The target is the cellobiose-specific IIA component of a PTS system from Anaerolineae, possibly a single domain of it.

Target sequence: MEKTTHFNMVEIATNVIVFAGNARNLIMKALNAAYDEDFETAREYMDQAENELRAAHRTQTEVIQSEARGEKLEISLLMNHAQDTLMAAMTELNLAKQLVRMIQKFGGKQD

Starting nanobody, numbered sequentially along its chain: EVQLVESGGGLVQAGGSLRLSCVASGITISDDILAWYRQPPGNERDWVATIIGSIKAYADSVKGRFTVSRDNAKNTLYLQMNSLEPEDTATYYCWDSRSNIWGQGTLVTVSS

All structures and binding effects here are computed, not measured, and may be mistaken.

The first round changes the binder's glycine 53 to aspartate and isoleucine 55 to glutamine, both in CDR2. Gly53 grazes the target's Glu74, while Ile55 rests against its Lys72, Glu74 and Ile75. Predicted binding stays about level. Neither new residue keeps a steady contact, which suggests that the isoleucine's packing is dispensable. The starting sequence remains the working design.

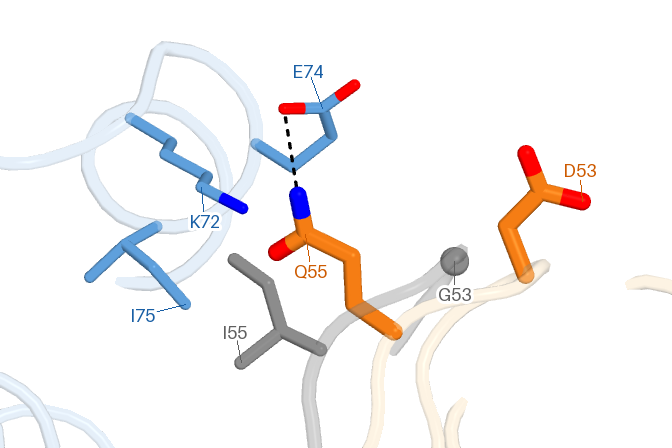
Isoleucine 55 to glutamine and glycine 53 to aspartate near the target's Lys72, Glu74 and Ile75, with old side chains gray, new ones orange and target residues blue. Only one of the repeated predictions is pictured each time, with dashes for its possible hydrogen bonds; the discussion ignores those that don't recur across predictions.

Consider next isoleucine 33 to threonine, threonine 50 to histidine, tyrosine 58 to aspartate and asparagine 100 to threonine. On the target, Ile33 touches Leu78, Thr50 meets Val10 and hydrogen-bonds to Thr14, Tyr58's backbone bonds to Asn8, and Asn100 touches Gly21. Predicted affinity is lowered, and the set is dropped. The variant cannot be placed reliably on the target, so the cause remains unclear.

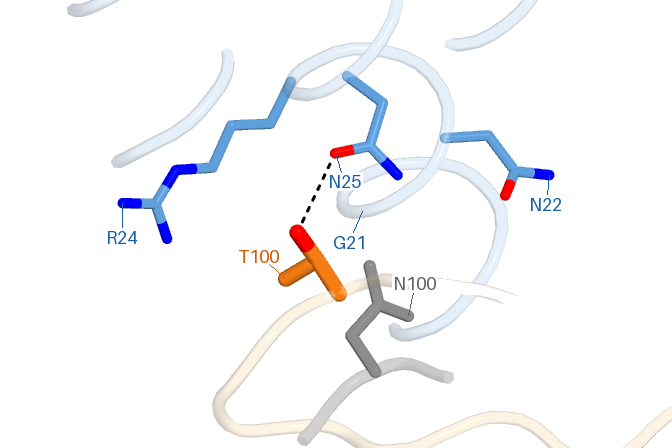
Asparagine 100 to threonine beside the target's Gly21, Asn22, Arg24 and Asn25.

The next round stays in CDR2, changing serine 54 to glycine and tyrosine 58 to methionine. Ser54 brushes the target's Glu74, and Tyr58 makes its backbone bond. Computed affinity probably stays level with the working design. The binding geometry is too uncertain to interpret, and neither replacement is kept.

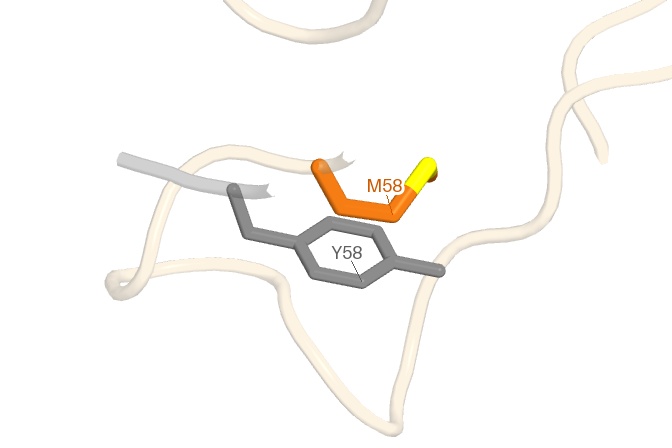
Tyrosine 58 to methionine, with no target residue near enough to show.

Another CDR2 replacement, alanine 57 to glycine, removes a methyl group that lies against the target's Val10. Bearing it, the binder is predicted to bind more strongly, and this becomes the working design. Gly57 only skims Val10, while the binder's Ile55 loses the target's Lys72 and its Trp95 loses Thr14. Lost contacts do not explain a gain; perhaps glycine lets the backbone settle more comfortably.

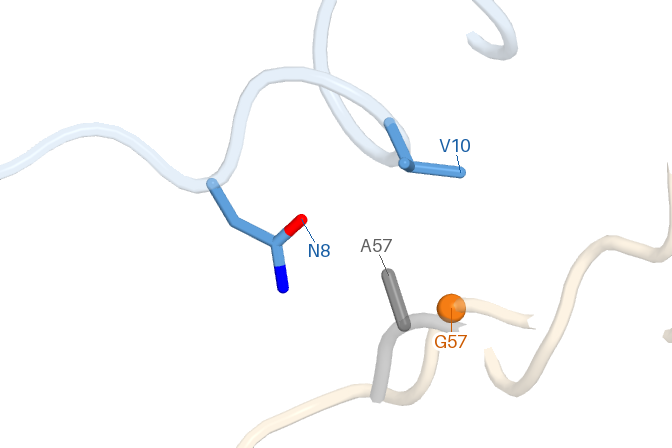
Alanine 57 to glycine near the target's Asn8 and Val10.

In CDR3, asparagine 100 to histidine alters the residue lying on the target's Gly21. The histidine form is expected to perform on a par with the working design. It keeps that contact and adds a backbone-mediated hydrogen bond with the target's Asn25, apparently for little net benefit. Asparagine stays.

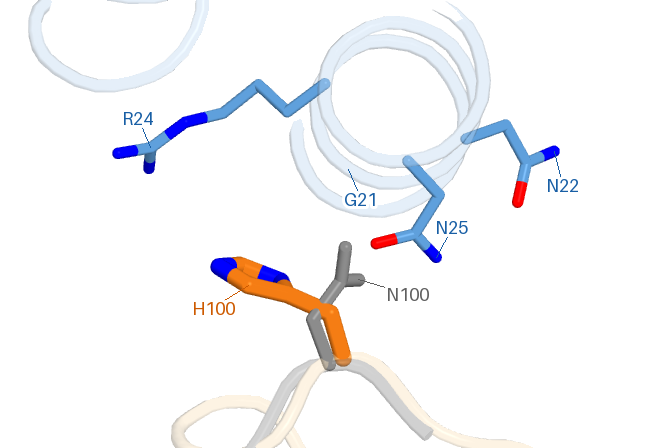
Asparagine 100 to histidine beside the target's Gly21, Asn22, Arg24 and Asn25.

The following round pairs isoleucine 55 to lysine with serine 97 to aspartate. Ile55 lies against the target's Glu74, and Ser97, in CDR3, has no stable partner. Modelled binding rises, and both are carried forward. Lys55 makes no steady contact, but Asp97 nestles against the target's His81 and hydrogen-bonds to it, while the binder's Asn100 gains a bond to the target's Asn25. A carboxylate is a natural partner for histidine, although the two replacements are not separated here.

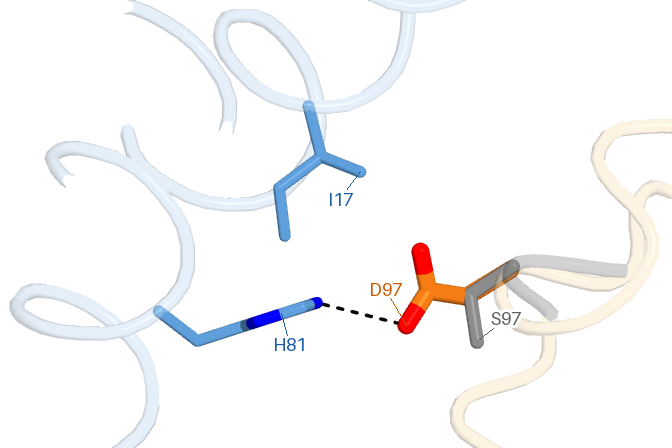
Serine 97 to aspartate near the target's Ile17 and His81.

Now take threonine 50 to glutamine, isoleucine 52 to tyrosine and tyrosine 58 to threonine. These CDR2 residues engage, respectively, the target's Val10 and Thr14, its Leu78, and its Asn8. Relative to the working design, predicted affinity is lowered, and the set is discarded. Gln50 still bonds to Thr14, but Tyr52 and Thr58 lose their partners, and the binder's Asn100 loses its bond to the target's Asn25. These losses may together outweigh Trp95's renewed contact with the target's Thr14.

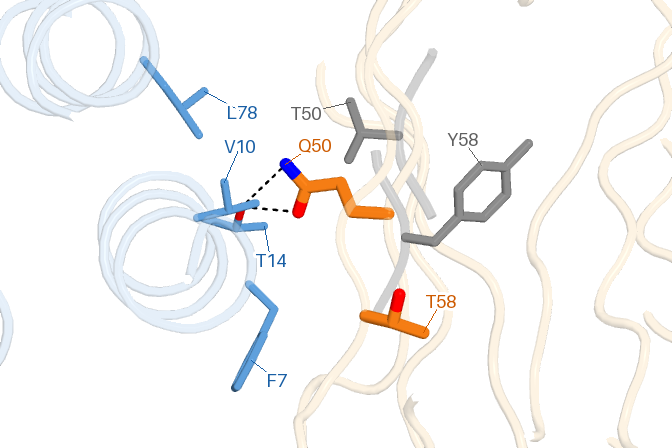
Threonine 50 to glutamine and tyrosine 58 to threonine, with the target's Phe7, Val10, Thr14 and Leu78.

Aspartate 97 to glutamine changes only the binder's hydrogen-bonding partner for the target's His81. The variant's computed affinity probably sinks below that of the working design. The longer, neutral side chain merely brushes the target's Ile17 and His81, and the bond is gone. Aspartate stays, and its short reach, its charge or both seem to matter.

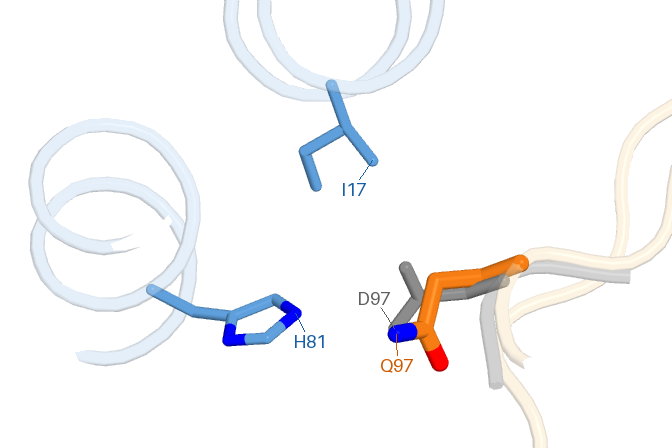
Aspartate 97 to glutamine near the target's Ile17 and His81.

The next round combines aspartate 31 to glycine, glycine 53 to arginine, lysine 55 to glutamate and arginine 98 to aspartate. None of the old residues steadily touches the target. With these replacements, the binder is predicted to bind with about unchanged strength, and they are set aside. Arg53 grazes the target's Glu74 and Leu77, while Gly31 and Asp98 stay clear. Glu55 forms a salt bridge with the target's Lys72 but sits near the like-charged Glu74, so attraction and repulsion may cancel.

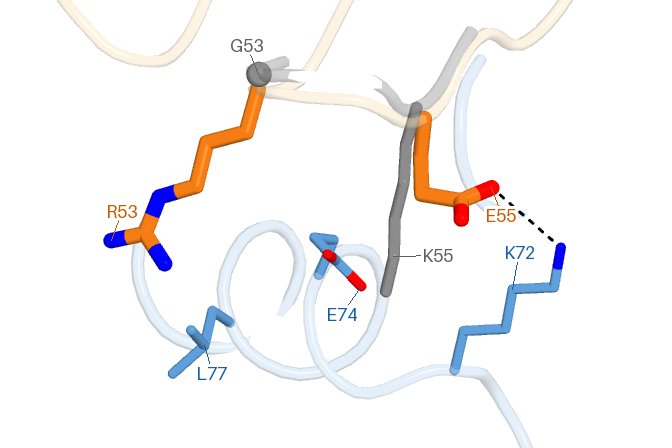
Lysine 55 to glutamate and glycine 53 to arginine near the target's Lys72, Glu74 and Leu77.

Tyrosine 58 to histidine revisits the binder residue whose backbone bonds to the target's Asn8. In the model, this form performs on a par with the working design. The bond survives, as a main-chain interaction can when one ring replaces another, though the binder's Ile52 slips off the target's Leu78. Tyrosine is retained.

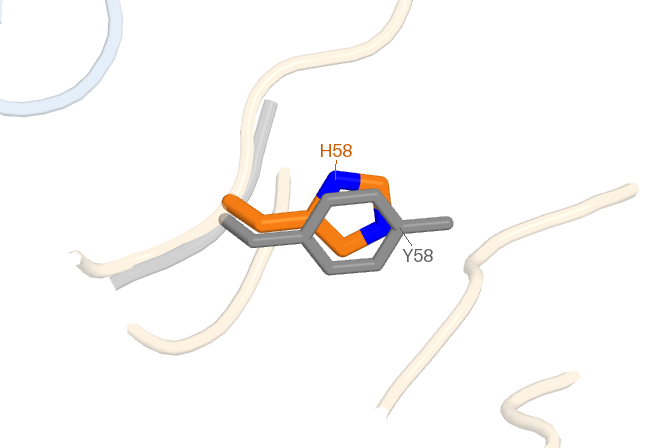
Tyrosine 58 to histidine, with no target residue within drawing range.

Then come threonine 50 to glycine, glycine 57 to glutamate, tyrosine 58 to phenylalanine and asparagine 100 to histidine. On the target, Thr50 engages Val10 and Thr14, Gly57 skims Val10, Tyr58 bonds to Asn8, and Asn100 bonds to Asn25 and the backbone of Gly21. Predicted binding drops sharply, and nothing is kept. Phe58 preserves its bond, but Gly50 loses contact and His100 only brushes the target's Ile17, Arg24 and Thr85. Glu57 presses a charged side chain against the nonpolar Val10. Several of these changes could contribute to the loss.

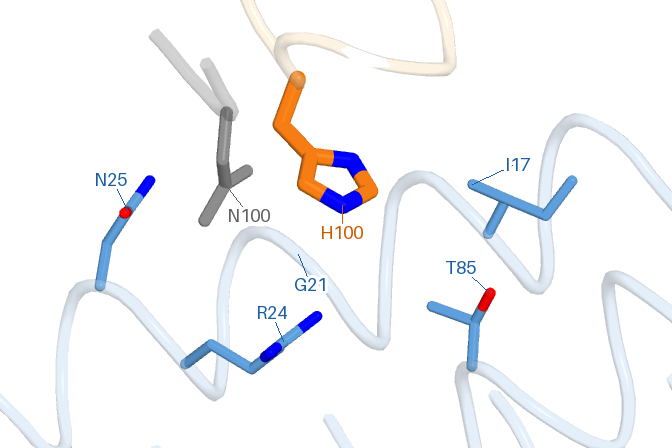
Asparagine 100 to histidine among the target's Ile17, Gly21, Arg24, Asn25 and Thr85.

Consider aspartate 31 to glycine and aspartate 32 to asparagine in CDR1, with arginine 98 to aspartate in CDR3. All three old residues lack a steady target contact. Computed affinity is neither raised nor lowered appreciably. The new residues also stay clear, which probably explains the indifference, and the working design stands.

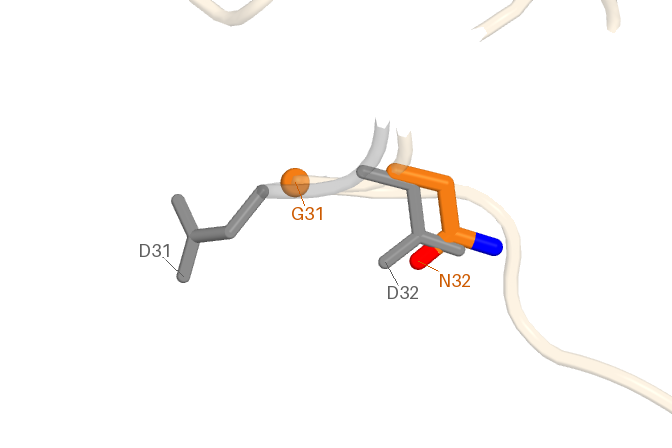
Aspartate 31 to glycine and aspartate 32 to asparagine, with no target residue close enough to appear.

Another round joins alanine 35 to proline, isoleucine 52 to threonine and asparagine 100 to histidine. Ala35 grazes the target's Thr14, Ile52 rests on its Leu78, and Asn100 bonds to its Gly21 and Asn25. The variant's predicted affinity probably rises above that of the working design, and all three are adopted. Pro35 fits against Thr14, Thr52 has no steady contact, and His100 lies on the target's Gly21 and Arg24. The binder's Trp95 also reaches Gly21 and bonds to the target's Asn22. Histidine alone was neutral earlier, so the gain may reflect a closer fit produced by the combination.

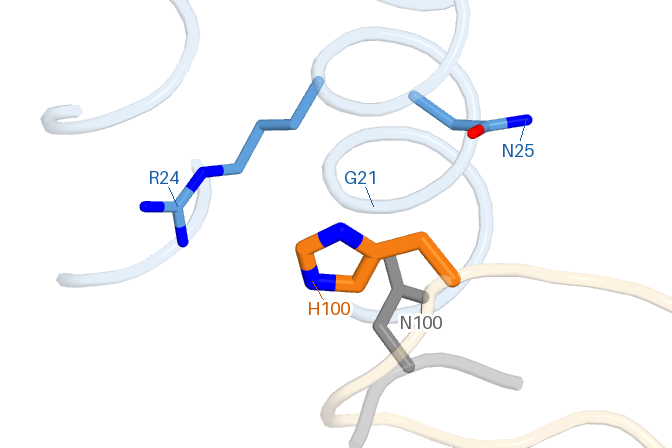
Asparagine 100 to histidine beside the target's Gly21, Arg24 and Asn25.

The next replacements are proline 35 to histidine, tyrosine 58 to serine, aspartate 97 to methionine and histidine 100 to glutamate. The old residues engage, respectively, the target's Thr14, Asn8, His81, and Gly21 with Arg24. So altered, the binder is predicted to bind far less strongly, and the set is rejected. It docks differently: His35 bonds to the target's His81, Ser58 brushes its Val18 and Asn22, Met97 meets its Leu77 and His81, and Glu100 finds no partner. Changing so many anchors together probably undermines the original arrangement.

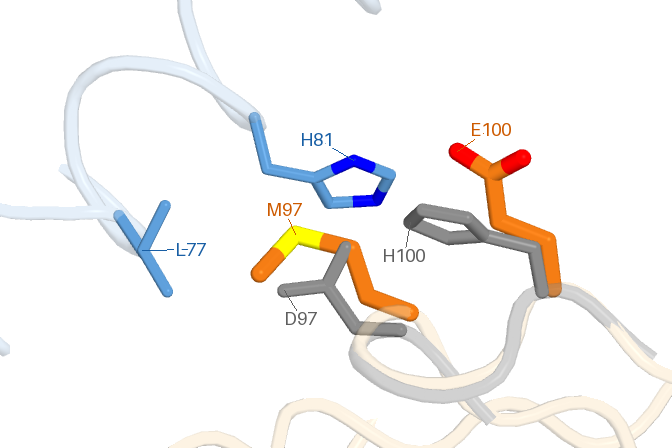
Aspartate 97 to methionine and histidine 100 to glutamate near the target's Leu77 and His81, with the old binder superimposed on the new pose.

A further round makes aspartate 32 to asparagine, glycine 53 to arginine, lysine 55 to glutamate and alanine 59 to arginine. Asp32 and Gly53 lack steady contacts, Lys55 now forms a salt bridge with the target's Glu74, and Ala59 grazes its Asn8. This form is predicted to perform better than the working design and replaces it. Arg59 still only grazes Asn8, and the others have no stable partner, so the contacts leave the gain unexplained. Those other three appeared in neutral rounds, but nothing isolates Arg59.

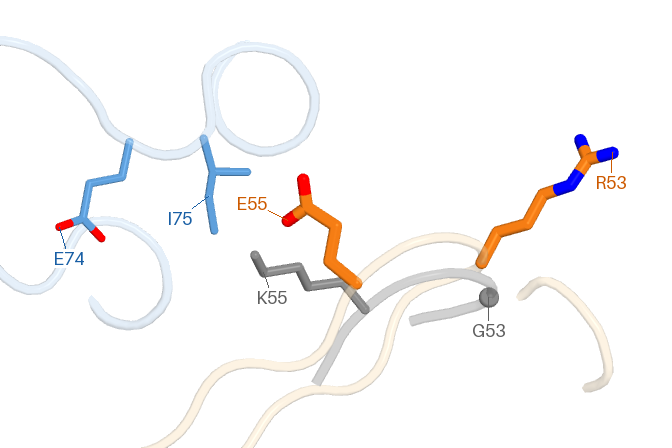
Lysine 55 to glutamate and glycine 53 to arginine near the target's Glu74 and Ile75.

Glutamate 55 to valine puts a branched, nonpolar side chain at a binder position with no steady target contact. Modelled binding drops, and glutamate stays. Val55 just reaches the target's Val10, perhaps burying too little surface to make up for losing a well-solvated group.

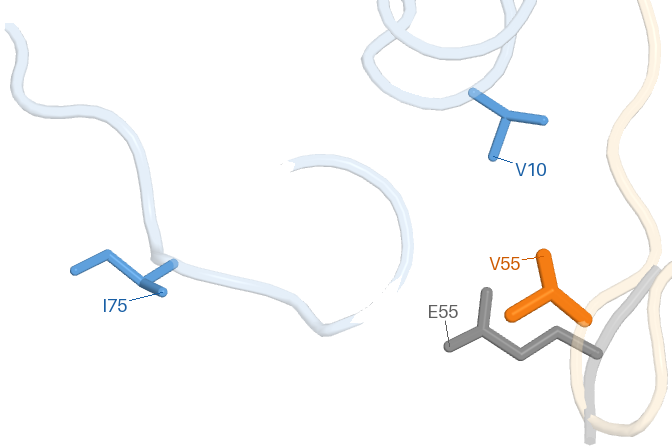
Glutamate 55 to valine near the target's Val10 and Ile75.

Take proline 35 to serine together with glutamate 55 to aspartate. Pro35 sits against the target's Thr14, while Glu55 has no fixed partner. Predicted affinity is greatly lowered, and neither is kept. Ser35 only skims Thr14, Asp55 stays clear, and the binder's Trp95 loses the target's Gly21 and Asn22, despite some added packing elsewhere. Proline may help position Trp95, whose contacts there appeared in the same round it did, though a cost from the shorter aspartate cannot be excluded.

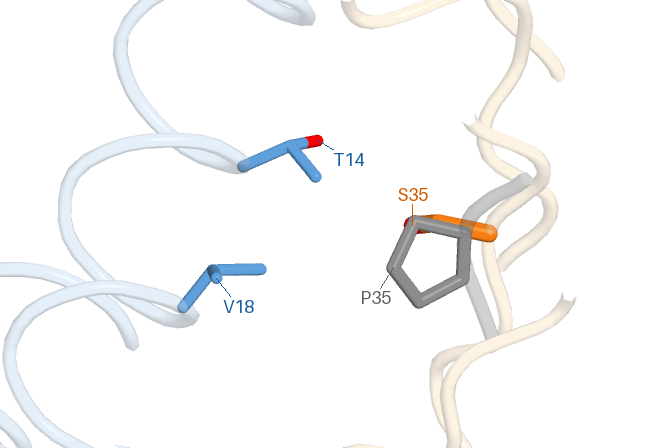
Proline 35 to serine beside the target's Thr14 and Val18.

Glutamate 55 to tryptophan swaps the binder's unpartnered acid for a large aromatic ring. The variant's computed affinity probably sinks far below that of the working design, so glutamate remains. Trp55 does lie against the target's Val10, Glu74 and Ile75, but added contact need not help. Taken with valine, the result suggests that this site favors a flexible polar residue.

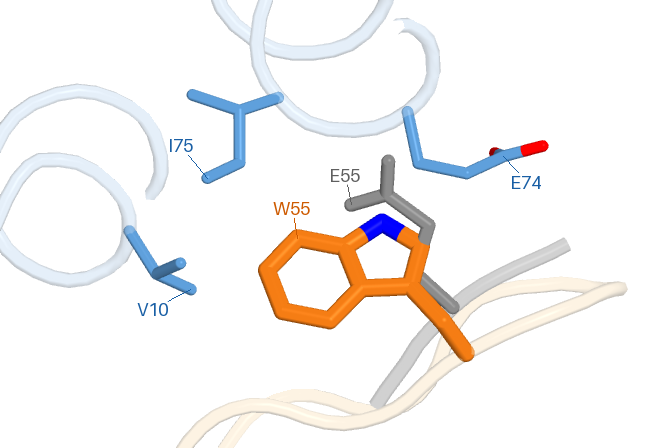
Glutamate 55 to tryptophan among the target's Val10, Glu74 and Ile75.

The best design overall carries Asn32, Pro35, Thr52, Arg53, Glu55, Gly57, Arg59, Asp97 and His100. It is predicted to bind far better than the starting nanobody, with a confidently modelled interface.

Final sequence: EVQLVESGGGLVQAGGSLRLSCVASGITISDNILPWYRQPPGNERDWVATITRSEKGYRDSVKGRFTVSRDNAKNTLYLQMNSLEPEDTATYYCWDDRSHIWGQGTLVTVSS

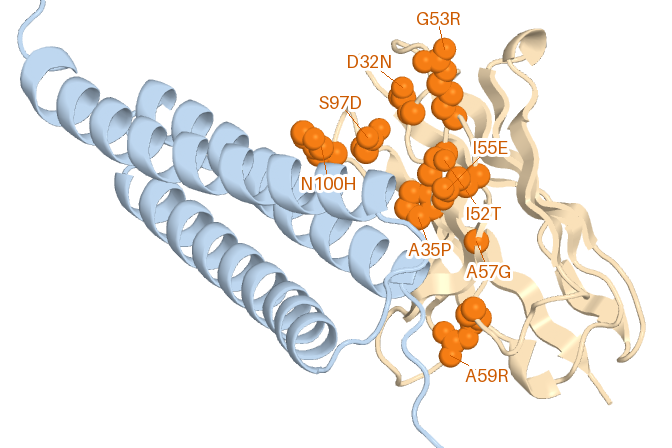
The final complex, with the target pale blue, the binder pale orange and side chains that differ from the start as orange spheres.

The predictions favor a binder that covers the target's helical face from Val10 to Arg24 with aromatic side chains. The binder's framework residues Trp47, Tyr37 and Trp102 span the target's Val10, Glu11, Thr14 and Val18, with Tyr37 bonding to Asn15 and Trp102 to Asn22. In CDR3, Trp95 covers the target's Ile17, Val18 and Gly21 and also bonds to Asn22. None of these four was varied, so their importance is inferred from structure.

Around them, the models favor compact Pro35 and hydrogen-bonding Thr50 at the target's Thr14, Ile33 and Thr52 on its Leu78, and His100 over its Gly21 and Arg24. Position 58 keeps its backbone bond to the target's Asn8 with tyrosine, histidine or phenylalanine. Single replacements give the clearest support for glycine at 57, a short acidic residue at 97 facing the target's His81, and glutamate over valine or tryptophan at 55. The predictions argue against hydrophobic bulk at 55, a longer neutral side chain at 97, and replacing several anchors at once.